A nanobody against PaREP6, residue by residue

A phenylalanine, presented on a helix beside an asparagine, marked the site on PaREP6, a protein from the TACK group of archaea. Aliphatic side chains and helical glutamates lay nearby.

Target sequence: MALPAWYVEREEEAREMRRREANWNFINGLPPRVRAAVVLFIETGDLRLSQRLSGLGLEEFIEVLREAGVWIP

Starting nanobody: QVQLQESGGGLEQPGGSLRLSCATSGVISSISIIGWYRQAPGKQRELVATFVGRSTKIYADFVEGRFTISRDNAKNTVYLQMNGLRPEDTAVYYCHAQDSSRRRDGSLNYWGQGTQVTVSS

Here is the predicted structure of the unmutated complex.
Amino acid sequence: MALPAWYVEREEEAREMRRREANWNFINGLPPRVRAAVVLFIETGDLRLSQRLSGLGLEEFIEVLREAGVWIP
Amino acid sequence: QVQLQESGGGLEQPGGSLRLSCATSGVISSISIIGWYRQAPGKQRELVATFVGRSTKIYADFVEGRFTISRDNAKNTVYLQMNGLRPEDTAVYYCHAQDSSRRRDGSLNYWGQGTQVTVSS
Repeated sequence: MALPAWYVEREEEAREMRRREANWNFINGLPPRVRAAVVLFIETGDLRLSQRLSGLGLEEFIEVLREAGVWIP
Repeated sequence: QVQLQESGGGLEQPGGSLRLSCATSGVISSISIIGWYRQAPGKQRELVATFVGRSTKIYADFVEGRFTISRDNAKNTVYLQMNGLRPEDTAVYYCHAQDSSRRRDGSLNYWGQGTQVTVSS
């Protein structure tokens, strides 16, 4: 069963907000693995997958996302 | 601007210890990435350890728990405690800081002059 259009649109809006709020000066200076994880989070919103990619603990990865301007609880 | 001054390098025996210091000065309010890189002769500069934000520490895999990054905000100084030194740790160690201000066009990277660490074989 396909997801409703309004549900898909909400996810796209969240992605666009993360893209807009992202501090690329900060993100571009991250070590490559952590930078890739932050970019994955921006594009997907998948916290757990992105955290695993980063190699960081959850609390540390959330701090990085906050510094990047993309952690919007 | 930001100025970085390293100290604490020197000659050590395998298994020995050194503590590197990086004193920071200047306009540091937008520095949220600060830490240590190293460069051995004929090799690319590589990350050793860095702070990201207030408390997150990131270490290169080769550190294997032997080095610890720390800082004293009252002294505006970042430290690298190096234990269990090996000959392959021989390199110039550089302090690095990155200005991450959104208002700047692109990021600015600052490097210290480097401090030599030599571990005898």

Residues are numbered sequentially along each chain, without an antibody scheme. All structures and outcomes here were model predictions, untested by experiment. Each trial altered the parent sequence, meaning the best design up to that point, and every substitution was in the binder.

Trial 1. Tyrosine replaced Ile33 in CDR1, while asparagine replaced Gln98 and proline Ser107 in CDR3; predicted binding deteriorated sharply. Ile33 had rested on the target's Phe26, Gly29 and Leu30, Gln98 had hydrogen-bonded to its Asn25 backbone, and Ser107 had lain against Asn25. No reliable complex emerged, so crowding by tyrosine and the shorter reach of asparagine remained conjectures.

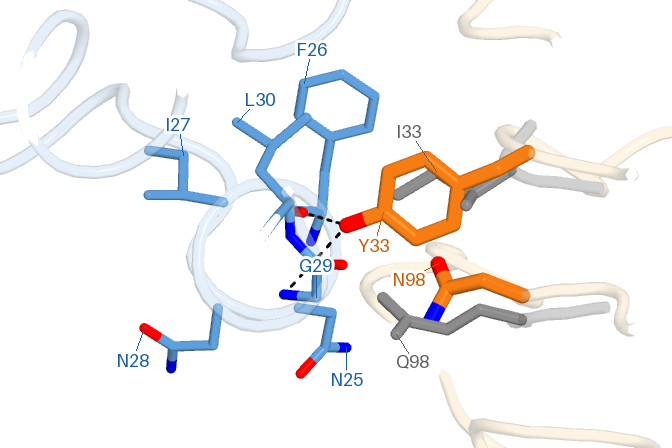
Tyr33 and Asn98 near target Asn25, Phe26 and Leu30, with old side chains gray, new ones orange and target residues blue. Dashes in these pictures mark polar contacts in a single prediction; only those that persist from model to model count as bonds in the text.

Trial 2. Alanine in place of Ser32 (CDR1), with arginine in place of Gly106 (CDR3), was predicted to be very harmful. The binder shifted: position 32 left the target's Phe26 and merely grazed Leu40, and Arg106 found no lasting partner. Hydrogen bonds from binder Thr56 and Ser100 also vanished, so the disturbance extended well beyond the substituted positions.

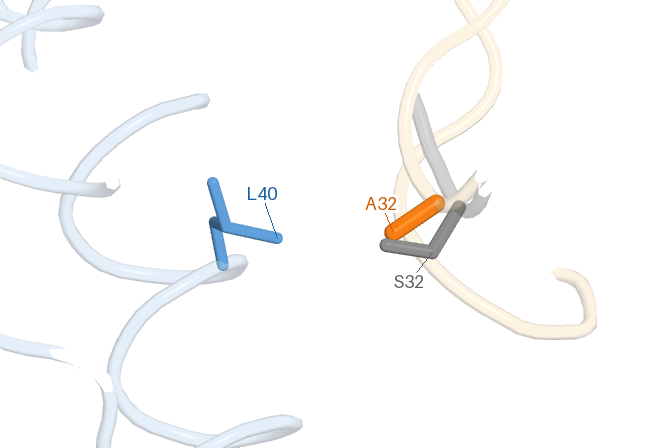
Alanine in place of Ser32 near target Leu40, with the old binder laid onto the new pose.

Trial 3. With threonine in place of Ile33, and valine and aspartate in place of CDR2's Gly53 and Ser55, the model suggested much weaker binding. It could not place the binder with confidence. Ser55 had hydrogen-bonded to the target's Glu63, and an aspartate there may have been repelled, although the other substitutions could also have been responsible.

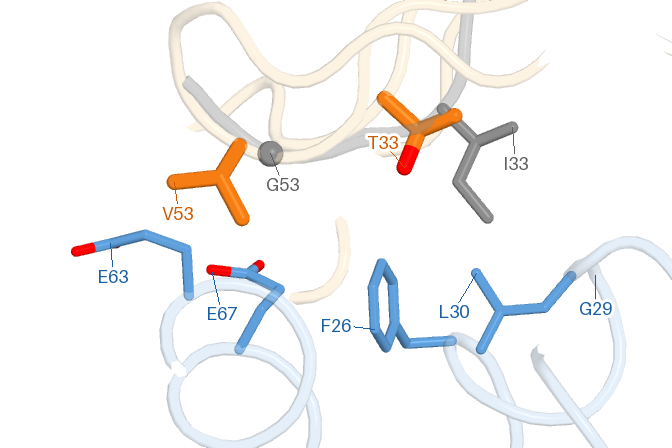
Val53 and Thr33 with target Phe26, Leu30, Glu63 and Glu67.

Trial 4. Threonine replaced Arg54 in CDR2, and valine and asparagine replaced Arg104 and Ser107 in CDR3; predicted binding declined. Thr54 kept the backbone hydrogen bond to the target's Glu63 and added another bond, but both CDR3 positions lost their hold on Asn25. Removing two positive charges near an acidic surface may also have been costly.

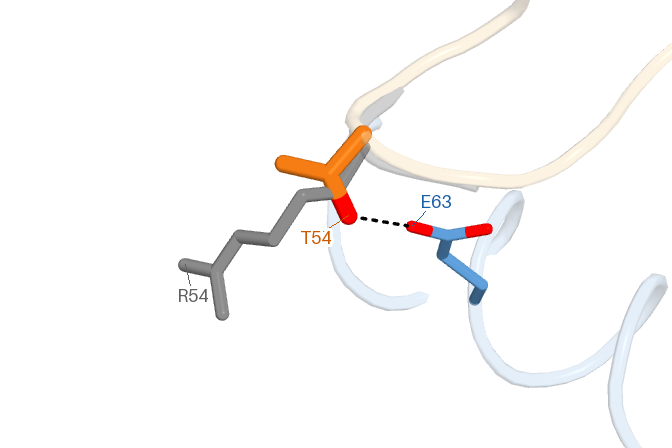
Threonine in place of Arg54 beside target Glu63.

Trial 5. Serine in place of Ile33, with threonine in place of Gly106, was strongly detrimental to modelled binding. No dependable pose was found. Serine offered little hydrocarbon to cover the target's Phe26 and Leu30, while threonine may have restricted a loop in which glycine had only brushed Asn25.

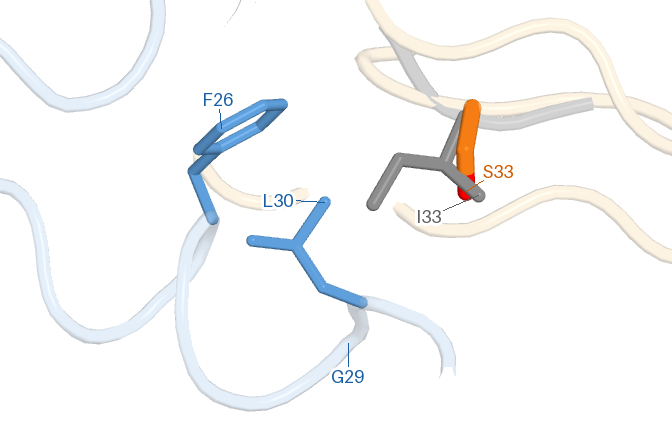
Ser33 near target Phe26, Gly29 and Leu30, with the variant laid onto the earlier pose.

Trial 6. Carrying serine in place of Ile33, alanine in place of Ser55 and phenylalanine in place of Ser100 (CDR3), the binder was expected to bind far less well. Its position was unresolved. Ser100 had sat against the target's Phe26 while bonding to Asn23 through the backbone, and a ring may not have fitted there. The substitutions also removed a hydrophobic contact and a hydroxyl facing Glu63.

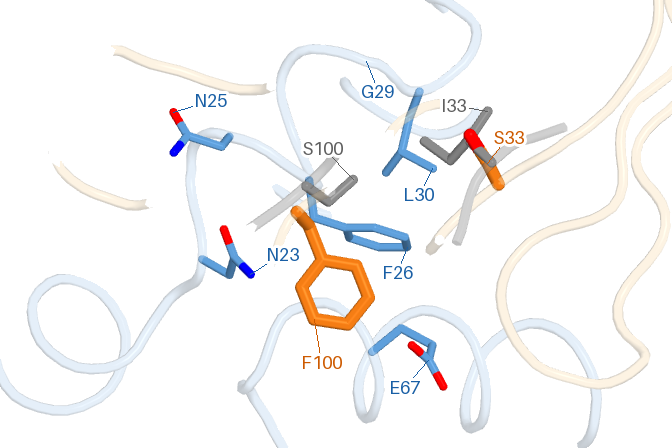
Phe100 and Ser33 with target Asn23, Asn25, Phe26 and Leu30.

Trial 7. Leucine replaced Val52 in CDR2 and histidine replaced Ser100; predicted binding fell steeply. Both original residues had touched the target's Phe26, and Val52 had also met Leu30. Enlarging both may have crowded the ring, but no trustworthy complex was available to show it.

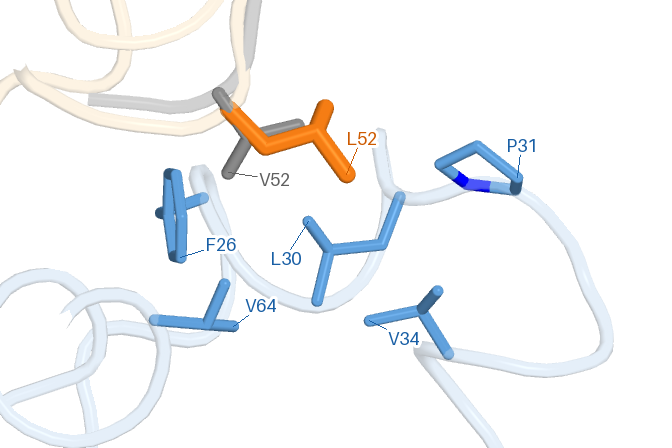
Leucine in place of Val52 among target Phe26, Leu30, Pro31, Val34 and Val64.

Trial 8. Serine in place of Gly53, threonine in place of Ser55 and asparagine in place of Ser101 (CDR3) together benefited predicted binding. Ser53 only skimmed the target's Glu63 and Glu67, Thr55 gave up the bonds to Glu63, and Asn101 preserved the backbone bond to Asn25. The gains lay elsewhere: binder Ser32 now hydrogen-bonded to Glu67, and Ile58 reached Leu56. Val52 left Phe26 and further CDR2 bonds to Glu63 lapsed, suggesting that the loops had settled differently. This variant became the parent sequence.

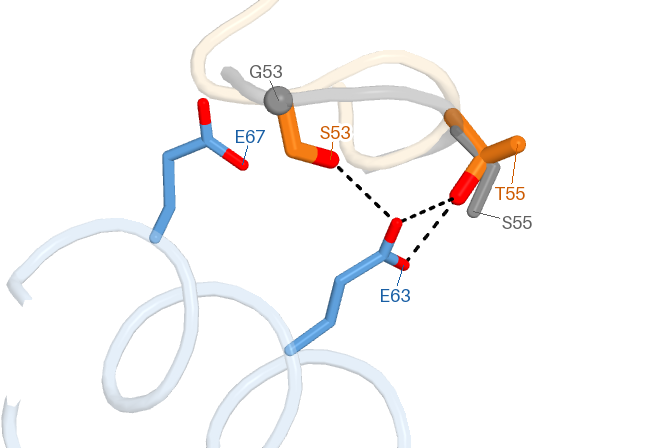
Ser53 and Thr55 beside target Glu63 and Glu67.

Trial 9. With histidine in place of Ser32 and tryptophan in place of Val52, much poorer binding was forecast. Ser32 had bridged the target's Phe26 and Glu67, while Val52 had lain on Leu30 and Pro31. The pose became uncertain, perhaps because these spaces could not admit rings.

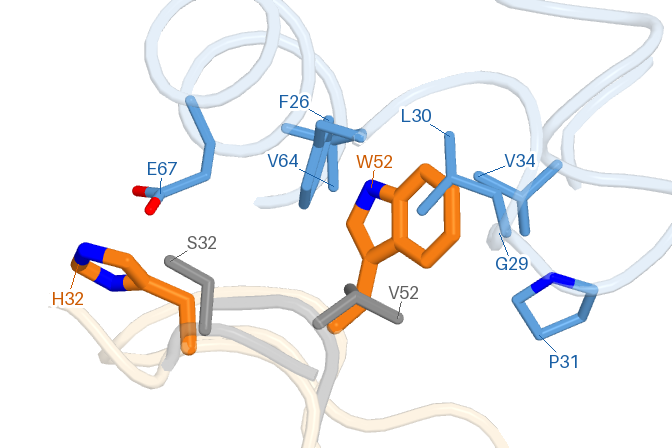
Trp52 and His32 near target Phe26, Leu30, Pro31 and Glu67, with the variant laid onto the earlier pose.

Trial 10. Methionine replaced Lys57 and tyrosine Ile58 in CDR2, and another tyrosine replaced Ser100; predicted binding worsened greatly. Lys57 had scarcely met the target, but Ile58 had fitted against its Pro31, Val34 and Leu56. No credible arrangement was obtained, and either tyrosine could have been too bulky.

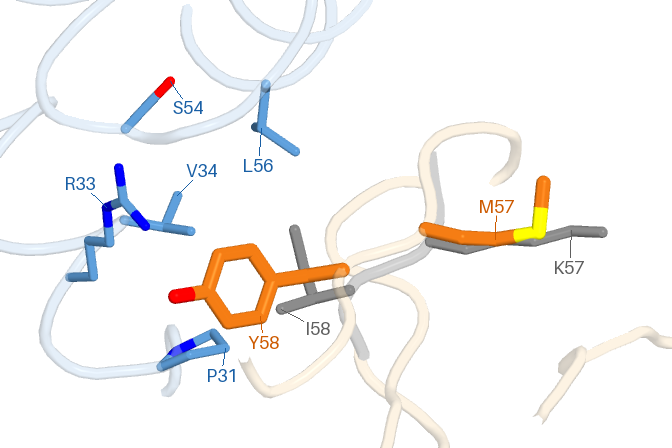
Tyr58 and Met57 near target Pro31, Val34 and Leu56.

Trial 11. Glycine in place of Ser53, serine in place of Asn101 and leucine in place of Ser107 did considerable harm to computed binding. The first two restored starting residues, and some earlier contacts returned, including backbone bonds to the target's Glu63. However, binder Ser32 lost Phe26 and Glu67, and Leu107 did not maintain serine's hydrogen bond to the Asn25 backbone. The contacts around Glu63 apparently could not compensate.

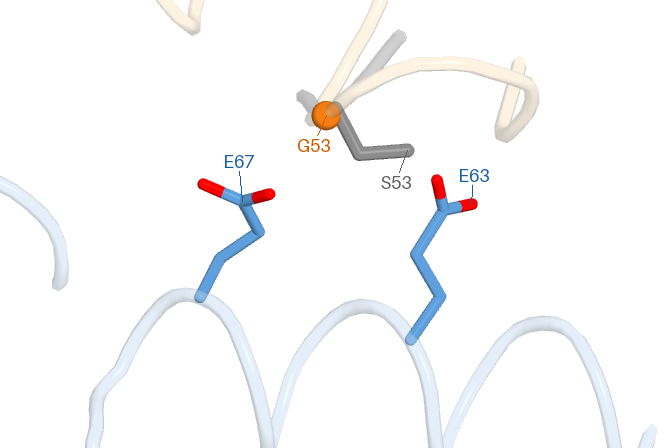
Glycine in place of Ser53 beside target Glu63 and Glu67.

Trial 12. Given valine in place of Ile33, asparagine in place of Arg104 and glutamate in place of Ser107, the binder was expected to bind less well. Valine, one carbon shorter, retained the target's Phe26 but no longer reached Gly29. Asn104 kept the backbone bond to Asn25, whereas Glu107 made no stable contact. The added negative charge may also have suited this acidic site poorly.

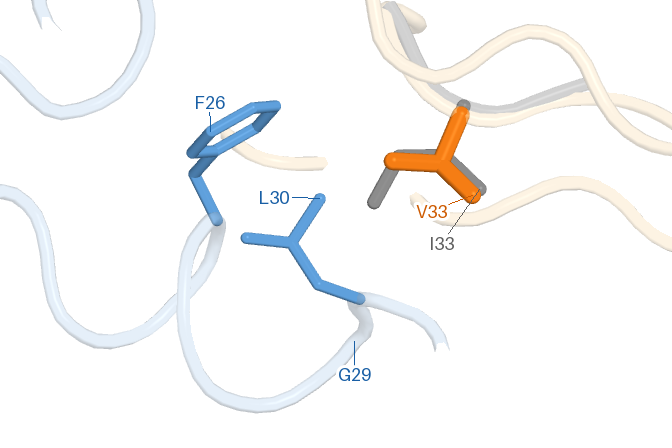
Valine in place of Ile33 with target Phe26, Gly29 and Leu30.

Trial 13. Asparagine replaced Arg102 and tyrosine replaced Ser107, both in CDR3; predicted binding dropped markedly. Arg102 had lain along the target's Asn23 and hydrogen-bonded to the Glu21 backbone, a reach that asparagine probably lacked. Ser107's bond to Asn25 was also at stake, and without a reliable pose the causes were inseparable.

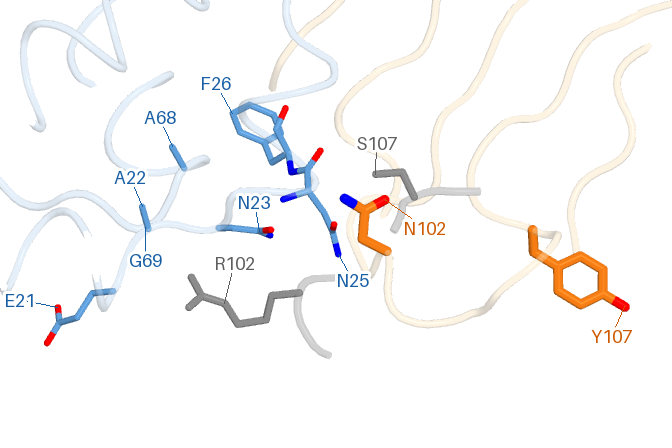
Asn102 and Tyr107 near target Glu21, Asn23 and Asn25, with the variant laid onto the earlier pose.

Trial 14. Tryptophan in place of Ser100, with leucine in place of Gly106, severely impaired modelled binding. Ser100 had nestled against the target's Asn25 and Phe26. As with phenylalanine, histidine and tyrosine at this position, no convincing complex formed. The pattern suggested a tight space, though each ring had arrived with other substitutions.

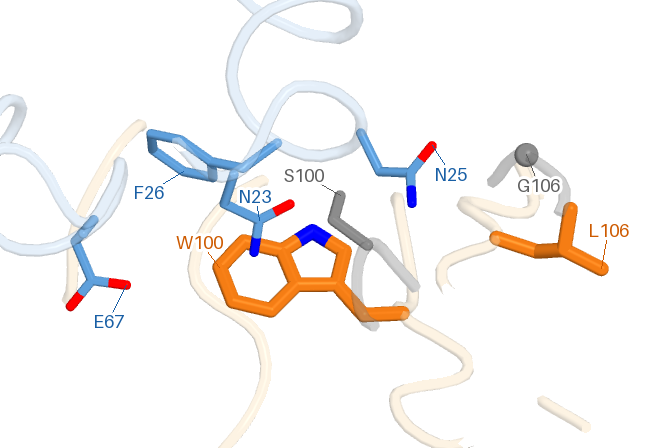
Trp100 and Leu106 with target Asn23, Asn25 and Phe26.

Trial 15. With valine in place of both Thr56 and Ile58 in CDR2, the model indicated stronger binding. Thr56 had rested only on the target's Val64; valine, similar in shape but with a methyl for the hydroxyl, also met Leu56, Glu60 and Glu63. Val58 kept Pro31 but released Val34 and Leu56. Better nonpolar packing at position 56 was a plausible explanation, though it was not tested alone. Both valines entered the parent sequence.

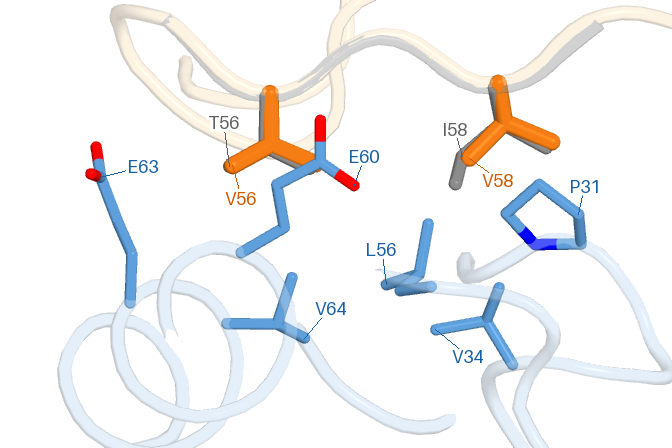
Val56 and Val58 with target Pro31, Val34, Leu56, Glu60, Glu63 and Val64.

Trial 16. Isoleucine replaced Val52 and phenylalanine replaced Arg102; predicted binding weakened. Ile52 added the target's Val34 and Val64 to its contacts with Leu30 and Pro31, although binder Ile33 lost Leu30. Phe102 still lay on Asn23, but its ring could not supply arginine's hydrogen bond to the Glu21 backbone.

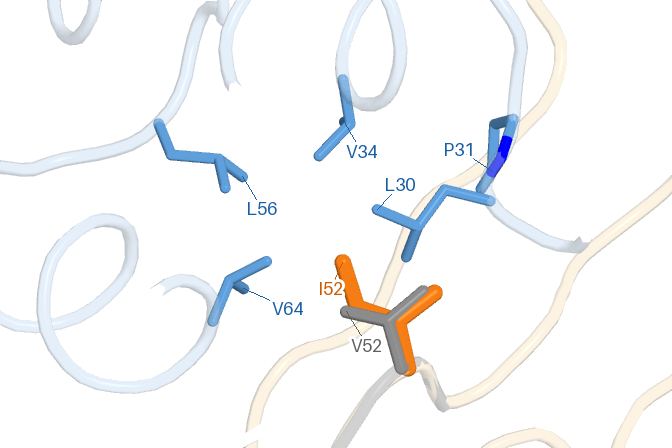
Isoleucine in place of Val52 among target Leu30, Pro31, Val34 and Val64.

Trial 17. Isoleucine in place of Val52, serine in place of Gly106 and proline in place of Ser107 made little difference to predicted binding. Ile52 again widened its contacts while Ile33 lost the target's Leu30. Positions 106 and 107, both hydrogen-bonded to Asn25 in the parent sequence, lost those bonds, though proline packed against it. Gains and losses may have cancelled, and the comparison cast suspicion on Phe102 in the preceding trial.

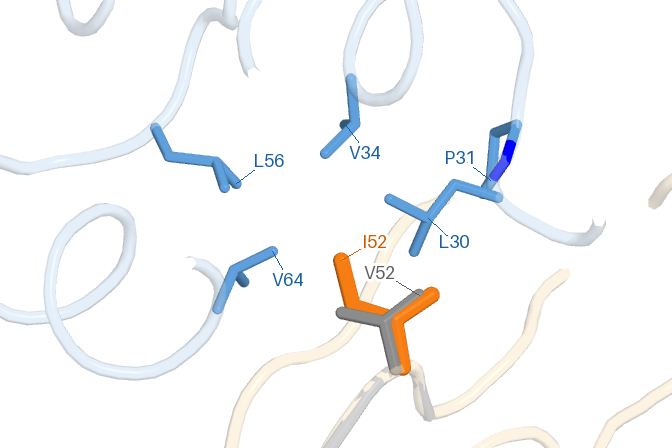
Ile52 with target Leu30, Pro31, Val34, Leu56 and Val64.

The best design was that of trial 15, carrying Ser53, Thr55, Val56, Val58 and Asn101. It was predicted to bind far better than the starting nanobody, with a confidently modelled interface in which Ser53 and Thr55 both hydrogen-bonded to the target's Glu63.

Final sequence: QVQLQESGGGLEQPGGSLRLSCATSGVISSISIIGWYRQAPGKQRELVATFVSRTVKVYADFVEGRFTISRDNAKNTVYLQMNGLRPEDTAVYYCHAQDSNRRRDGSLNYWGQGTQVTVSS

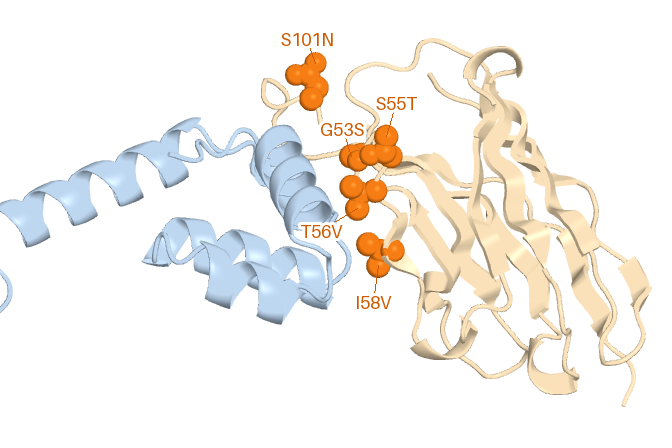
The whole final complex, with the target pale blue, the binder pale orange and side chains that differ from the start as orange spheres.

The predictions favored a close fit around the target's Phe26, with small serines at binder positions 32 and 100 and isoleucine at 33. The patch formed by target Leu30, Pro31, Leu56 and Val64 suited compact, branched hydrocarbon: valine at 52, 56 and 58, with isoleucine apparently tolerable at 52, and framework Leu47 against Pro31. Target Glu63 and Glu67 suited hydroxyls at binder positions 53, 55 and 32. Target Asn25 was held by CDR3 hydrogen bonds, largely involving backbone, from Gln98, Asn101, Arg104, Gly106 and Ser107, while Arg102 reached the backbone of target Glu21.

The predictions disfavored variants with aromatic rings at the close contacts, shorter or polar residues at 33, large side chains at 106, added acids, or the loss of Arg102. Because substitutions always came in groups, these preferences were inferences, best supported where they recurred, at positions 33 and 100.